Client: The target is nicotinate-nucleotide adenylyltransferase from Alteromonadaceae, and the starting design is a 65-residue minibinder.

Target: MSILKILIRKVFNMKVAVFGSAFNPPTKGHADAIESILAHANHYERVVLIPSFCHAFAKNMIDYSHRVAMLNAFVSDLQDDRIHALPVEHLISDGESPVYTYDVLSYLHNTQFSGDQLTFVIGPDNKANWPKFYKAQEIEEKWHVLVVPERQSIRSTMVREALAEGNAATSLITPSVADYINRHNLYA

Starting design: MTDAEKVKEFLLNFADEAMEKPVKLDEKMYKKLKKELREKYGVKFDEFLEVDFNMAFELIIRELQ

Where does the binder sit?

Consultant: Its first and third helices lie against the target's N-terminal helix, which presents hydrophobic L4, L7, I8, V11 and F12 beside positively charged K5 and R9. The site extends over the target's strand residues M14, R46 and H84 and a loop including Q112 to D116. Structures and binding changes alike are computed rather than measured, reflecting a model's view of each interface.

Client: The first candidate combines A4L, L12V and E47I. Binder A4 grazes target F12 and S114, L12 rests against target K5, I8 and R9, and E47 hydrogen-bonds to target H84. Is this predicted to be a poorer binder than the start?

Consultant: Yes, a far poorer one. The model cannot place it reliably, and the three mutations' effects cannot be separated here.

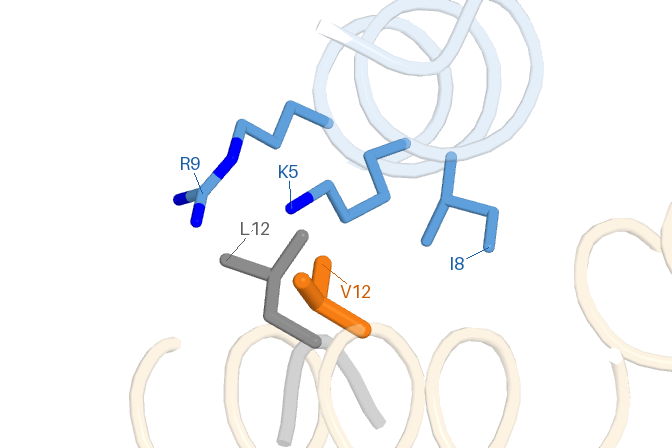
L12V is shown near target K5, I8 and R9, with the old side chain gray, the new one orange and target residues blue. Dashes in these pictures mark polar contacts in a single prediction; some don't hold up in repeat predictions, and the text doesn't count them.

Client: Binder E63, in helix 3, touches target L4. What happens to binding if we go with E63L?

Consultant: Predicted binding gets weaker. Leucine still touches L4, and binder A56 now meets target I8, so the contacts don't explain the decline.

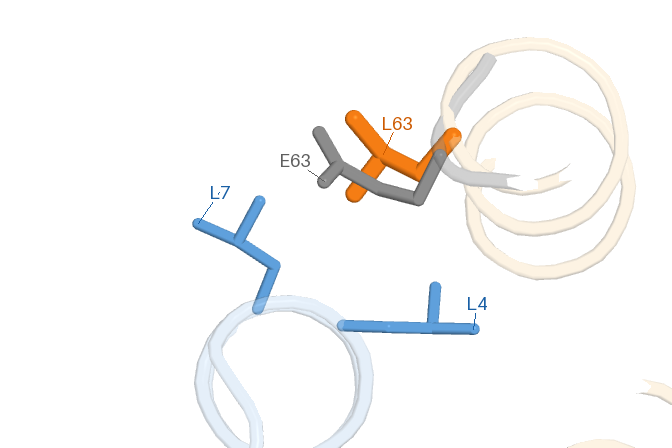
E63L is shown with target L4 and L7.

Client: L12N changes the helix 1 leucine lying against target K5, I8 and R9. Does it show enhanced predicted affinity over the running best?

Consultant: No, greatly diminished, with no dependable bound structure. Polar asparagine is probably a poor partner for I8 and the hydrocarbon stems of K5 and R9.

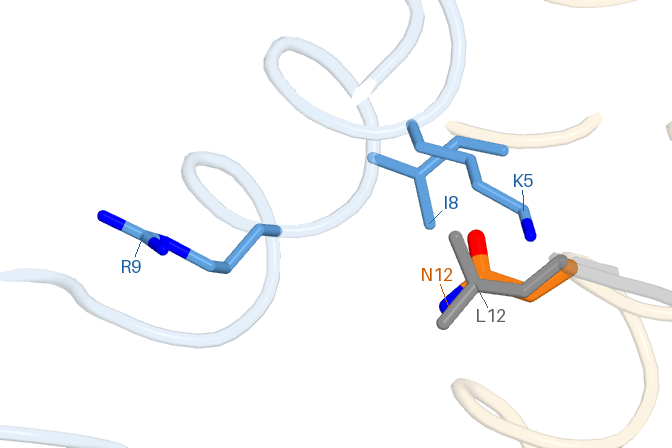
L12N is shown with target K5, I8 and R9.

Client: Is E63W, replacing the glutamate beside target L4, an upgrade or a downgrade?

Consultant: A predicted downgrade. Tryptophan reaches target I3 as well as L4, but binder A15 and L64 both lose L4. Since leucine also fares worse, this position may prefer a charged or polar residue.

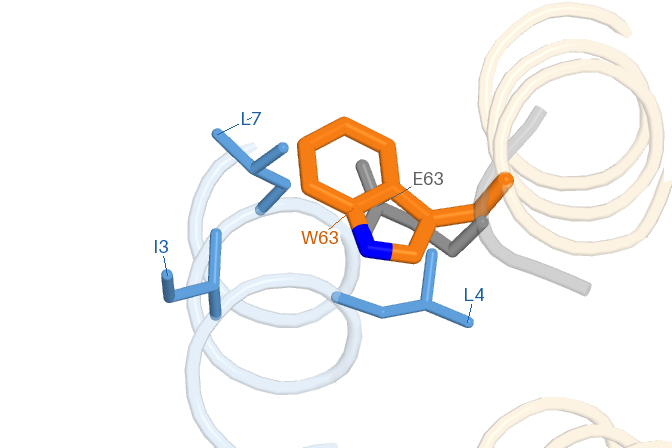
E63W is shown with target I3, L4 and L7.

Client: L12V alone shortens the side chain facing target K5, I8 and R9. Would dropping it from the panel mean missing a better binder?

Consultant: No, drop it; predicted binding declines, and its placement is uncertain. Valine is hydrophobic, but likely reaches less far and suits a helix less well. The first candidate's loss is larger, suggesting that A4L, E47I or both add harm there.

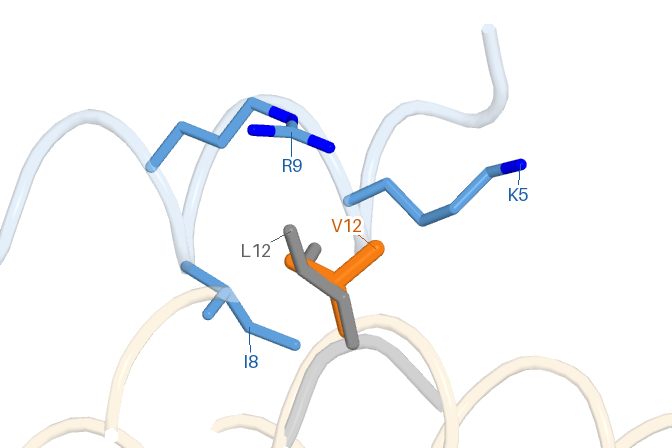
L12V is shown with target K5, I8 and R9.

Client: Binder E5, in helix 1, only brushes target S114. Is the E5R variant a poorer binder than the running best?

Consultant: Yes, it is predicted to be poorer. No trustworthy arrangement emerges, and such a marginal original contact doesn't explain why.

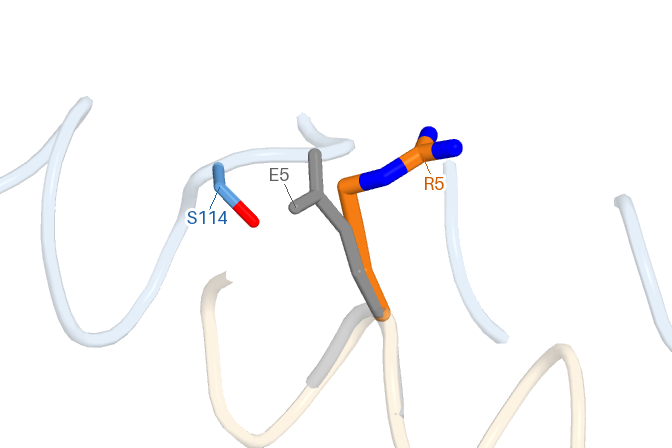
E5R is laid onto the earlier design's pose, beside target S114.

Client: Binder F48, in helix 3, nestles among target R46, V48, H84, L86, Q112 and F113. What happens with F48E?

Consultant: Modelled binding weakens. Glutamate trades those contacts for a salt bridge with target K15. Binder T2 shifts from target S114 to E45, and binder D52 loses its bridge to target R46, although binder L11 and A56 gain target F12. The new charge pair apparently cannot replace an aromatic ring filling a pocket.

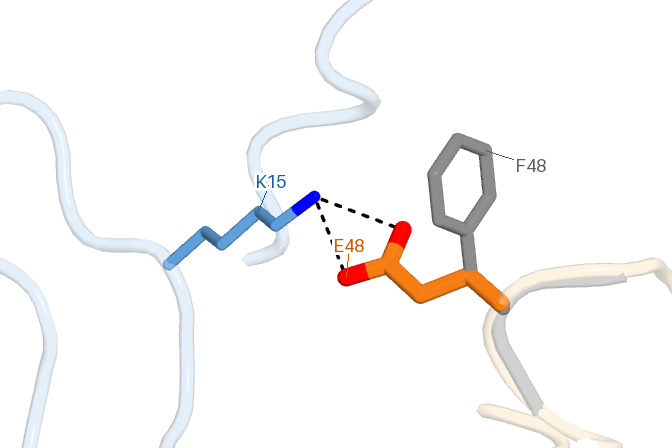
F48E is shown with target K15, the old binder laid onto the new pose.

Client: Binder D46, in a loop, leans on target Q112. Does D46N show enhanced affinity?

Consultant: No, predicted affinity is comparable. Asparagine hydrogen-bonds to Q112, perhaps gaining little over bonding with water. The mutation isn't kept.

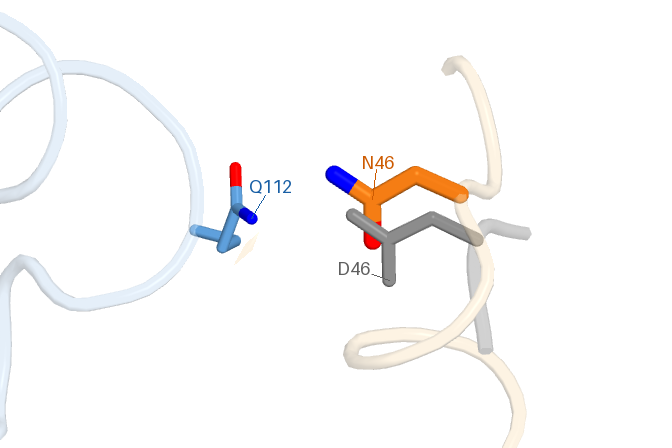
D46N is shown with target Q112.

Client: Binder I60, in helix 3, contacts target L4 and I8. Is I60S an upgrade or a downgrade?

Consultant: Neither; the prediction is a sideways move. Serine keeps L4 and loses I8, while binder L11 picks up target F12, which may compensate.

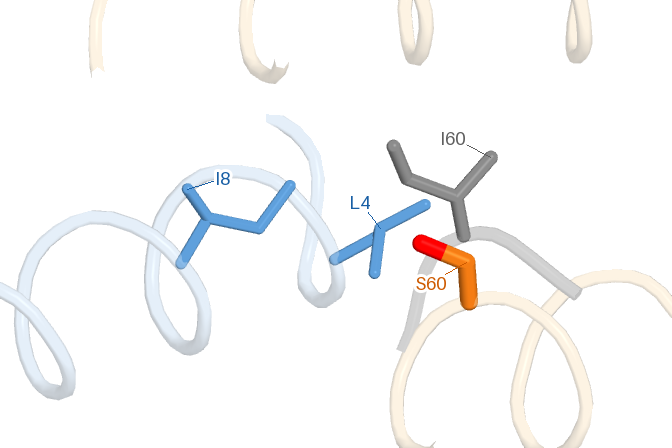
I60S is shown with target L4 and I8.

Client: Binder D16, in helix 1, lies against target K5 and forms a salt bridge with it. Would skipping D16G mean missing a better binder?

Consultant: No, it is expected to bind about the same. Glycine hardly reaches K5, so that bridge probably contributes little, as is common for charge pairs exposed to water.

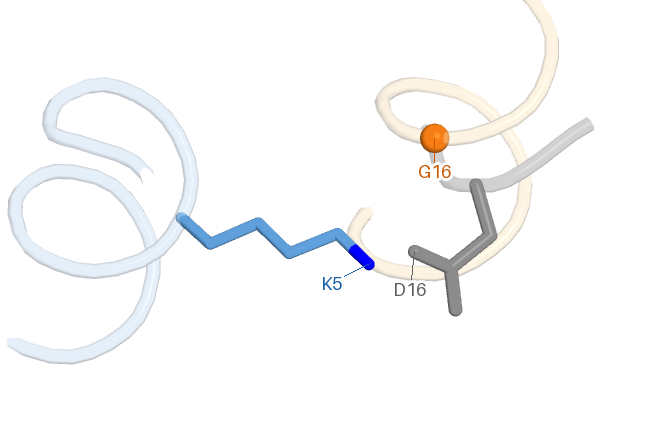
D16G is shown with target K5.

Client: Next come V7D, D16E and D46Q together, where the old residues touch target F12, K5 and Q112, respectively. Is this a poorer binder?

Consultant: Yes, far poorer in the prediction, with no reliable placement. Positions 16 and 46 tolerate other substitutions, so a charge against F12's ring is the main suspect, though V7D isn't isolated.

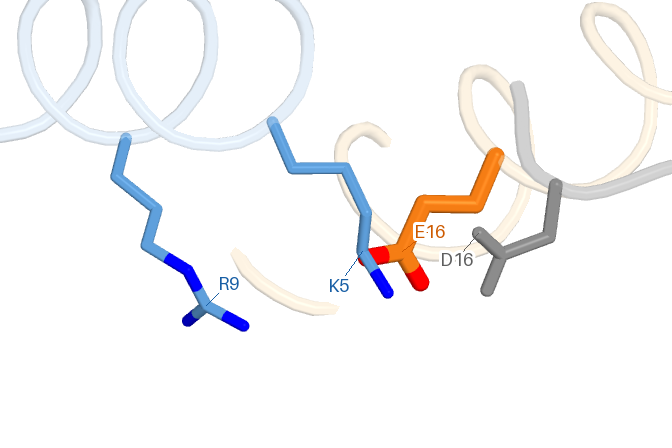
D16E is shown with target K5 and R9, the variant laid onto the earlier design's pose.

Client: Binder K8, in helix 1, rests on target F12 but sits near the like charge of target R9. What happens if we go with K8G?

Consultant: Computed binding gets weaker, and the binder's position becomes uncertain. Losing the lysine stem against F12 and loosening the helix probably outweigh any relief from repulsion. The starting design is still the running best.

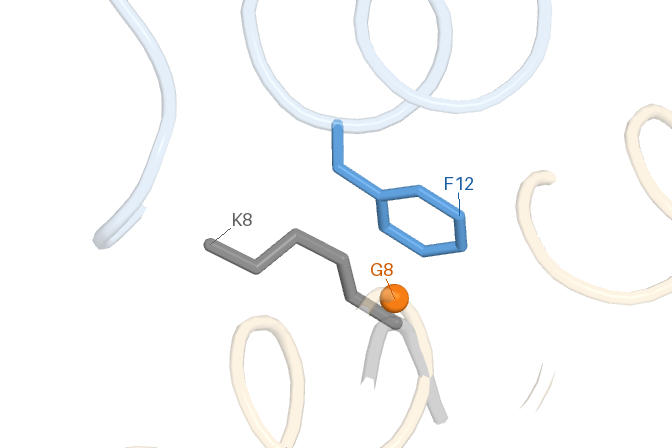
K8G is shown with target F12.

Client: Binder D52, in helix 3, touches target V11 and F12 and forms a salt bridge with target R46. Does D52N show enhanced affinity?

Consultant: Yes, predicted affinity is enhanced, and this becomes the running best. Asparagine keeps V11 and F12 and hydrogen-bonds to R46, while binder T2 loses its packing against target S114. A neutral amide is probably easier than a charge to bury beside hydrophobic residues.

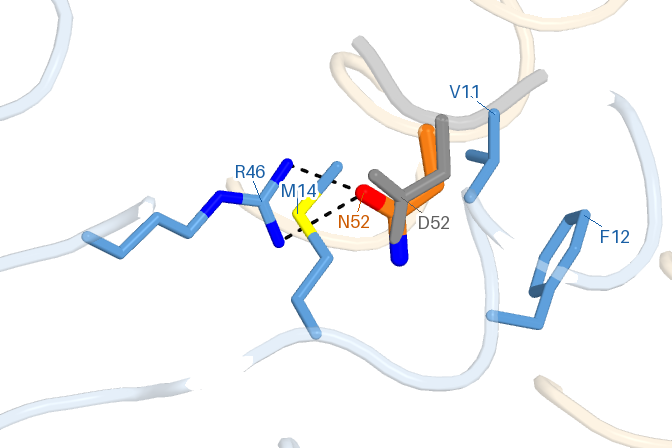
D52N is shown with target V11, F12, M14 and R46.

Client: Binder A18, in helix 1, has no consistent target contact. Is adding A18V an upgrade or a downgrade?

Consultant: Neither, by the prediction, so it isn't adopted here. Valine makes no steady contact either. Binder T2 regains packing against target S114, and binder A56 and L59 gain target I8, while binder M19 loses target S2 and K5 and binder L64 loses target L4. These shifts may cancel.

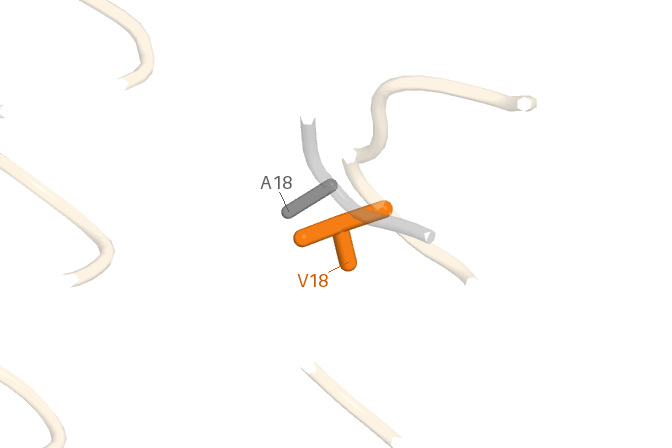
A18V is shown with no target residue close enough to draw.

Client: A4K replaces the helix 1 alanine that skims target F12 and S114. Would leaving it off the panel mean missing a better binder?

Consultant: Yes, keep it; it is predicted to bind better and joins D52N in the running best. Lysine lies along target F12, hydrogen-bonds to the backbone of target S114 and forms a salt bridge with target D116. Binder F48 gains packing and a backbone hydrogen bond with target R46, while binder N52 loses target V11. Lysine likely fits because its stem covers the ring while its charged tip reaches the loop.

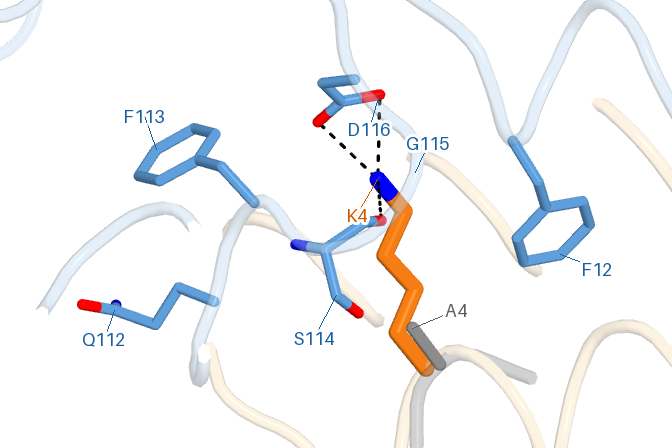
A4K is shown with target F12 and Q112 through D116.

Client: Now take L11E, D16Q and M55Q. Binder L11 touches target F12, D16 pairs with target K5, and M55 in helix 3 meets target V11 and M14. Is this a poorer binder than the running best?

Consultant: Yes, it is predicted to be much poorer, with no convincing bound arrangement. Since D16G is tolerated, losing hydrophobic side chains at 11 or 55 is the likelier cause, but neither is tested alone.

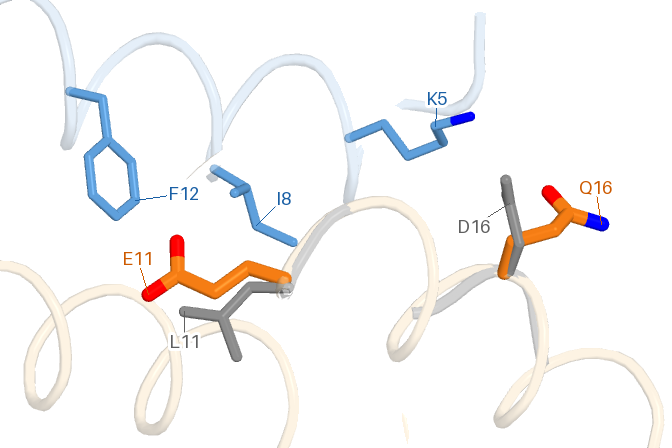
D16Q and L11E are laid onto the earlier design's pose, with target K5, I8 and F12.

Client: What happens with V7N, N52H and L59Q? Binder V7 and N52 touch target F12, N52 also hydrogen-bonds to target R46, and L59 in helix 3 rests against target L7.

Consultant: Predicted binding gets far weaker, and the new contacts can't be trusted. Two hydrophobic contacts turn polar, and histidine may crowd position 52; any of these could contribute.

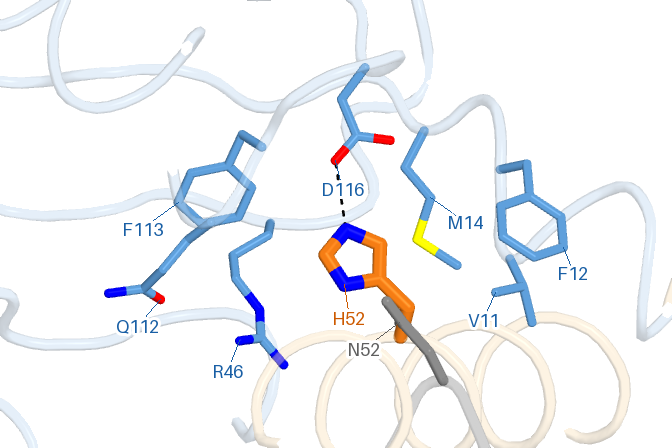
N52H is shown with target V11, F12, M14, R46, Q112, F113 and D116.

Client: Consider A18V, M19K and V51Y. Binder A18 has no steady partner, M19 in helix 1 touches target S2, L4 and K5, and V51 in helix 3 grazes target R46. Does this candidate show enhanced affinity?

Consultant: Yes, predicted affinity is enhanced, and all three mutations are carried forward. Y51 settles against target M14, K19 only brushes target S2, and V18 still has no steady partner. Binder F48 and N52 lose their hydrogen bonds to target R46, and F48 loses target Q112. An aromatic ring against methionine is a plausible source of the gain, but no candidate isolates V51Y or M19K.

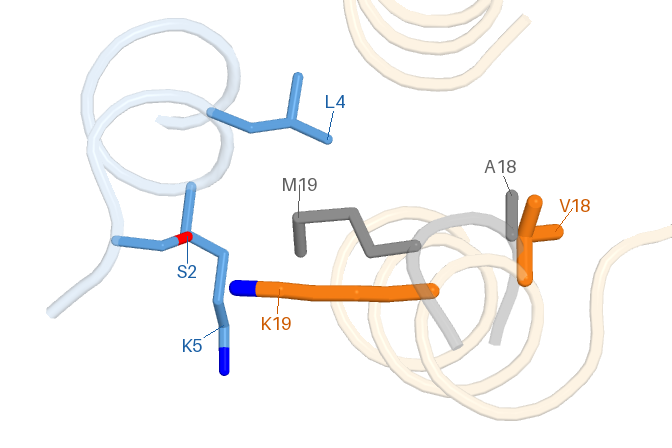
M19K and A18V are shown with target S2, L4 and K5.

Client: Which design is best overall?

Consultant: The one carrying A4K, A18V, M19K, V51Y and D52N. It is predicted to bind far better than the start, and its interface is modelled with confidence.

Final design: MTDKEKVKEFLLNFADEVKEKPVKLDEKMYKKLKKELREKYGVKFDEFLEYNFNMAFELIIRELQ

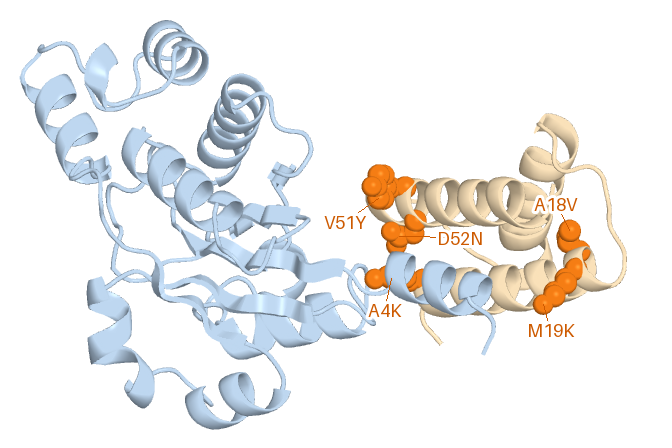
The final complex shows the target in pale blue and the binder in pale orange, with side chains that differ from the start as orange spheres.

Client: So what does this target want from a binder?

Consultant: The predictions favor hydrophobic cover for the target's N-terminal helix, most clearly leucine at binder position 12. Binder V7 and the stem of K8 cover target F12, while binder M55 and L59 meet target V11 and L7, though evidence for 7, 55 and 59 comes only from combined mutations.

They also favor phenylalanine at binder position 48 among target R46, H84, L86 and F113, lysine at 4 reaching target D116, and asparagine over aspartate at 52. Tyrosine at 51 against target M14 may help too. Binder positions 16, 46 and 60 each tolerate the single substitution tried.

The predictions argue against a shorter or polar residue at binder position 12, glycine at 8, glutamate at 48, arginine at 5, and large hydrophobic residues at 63.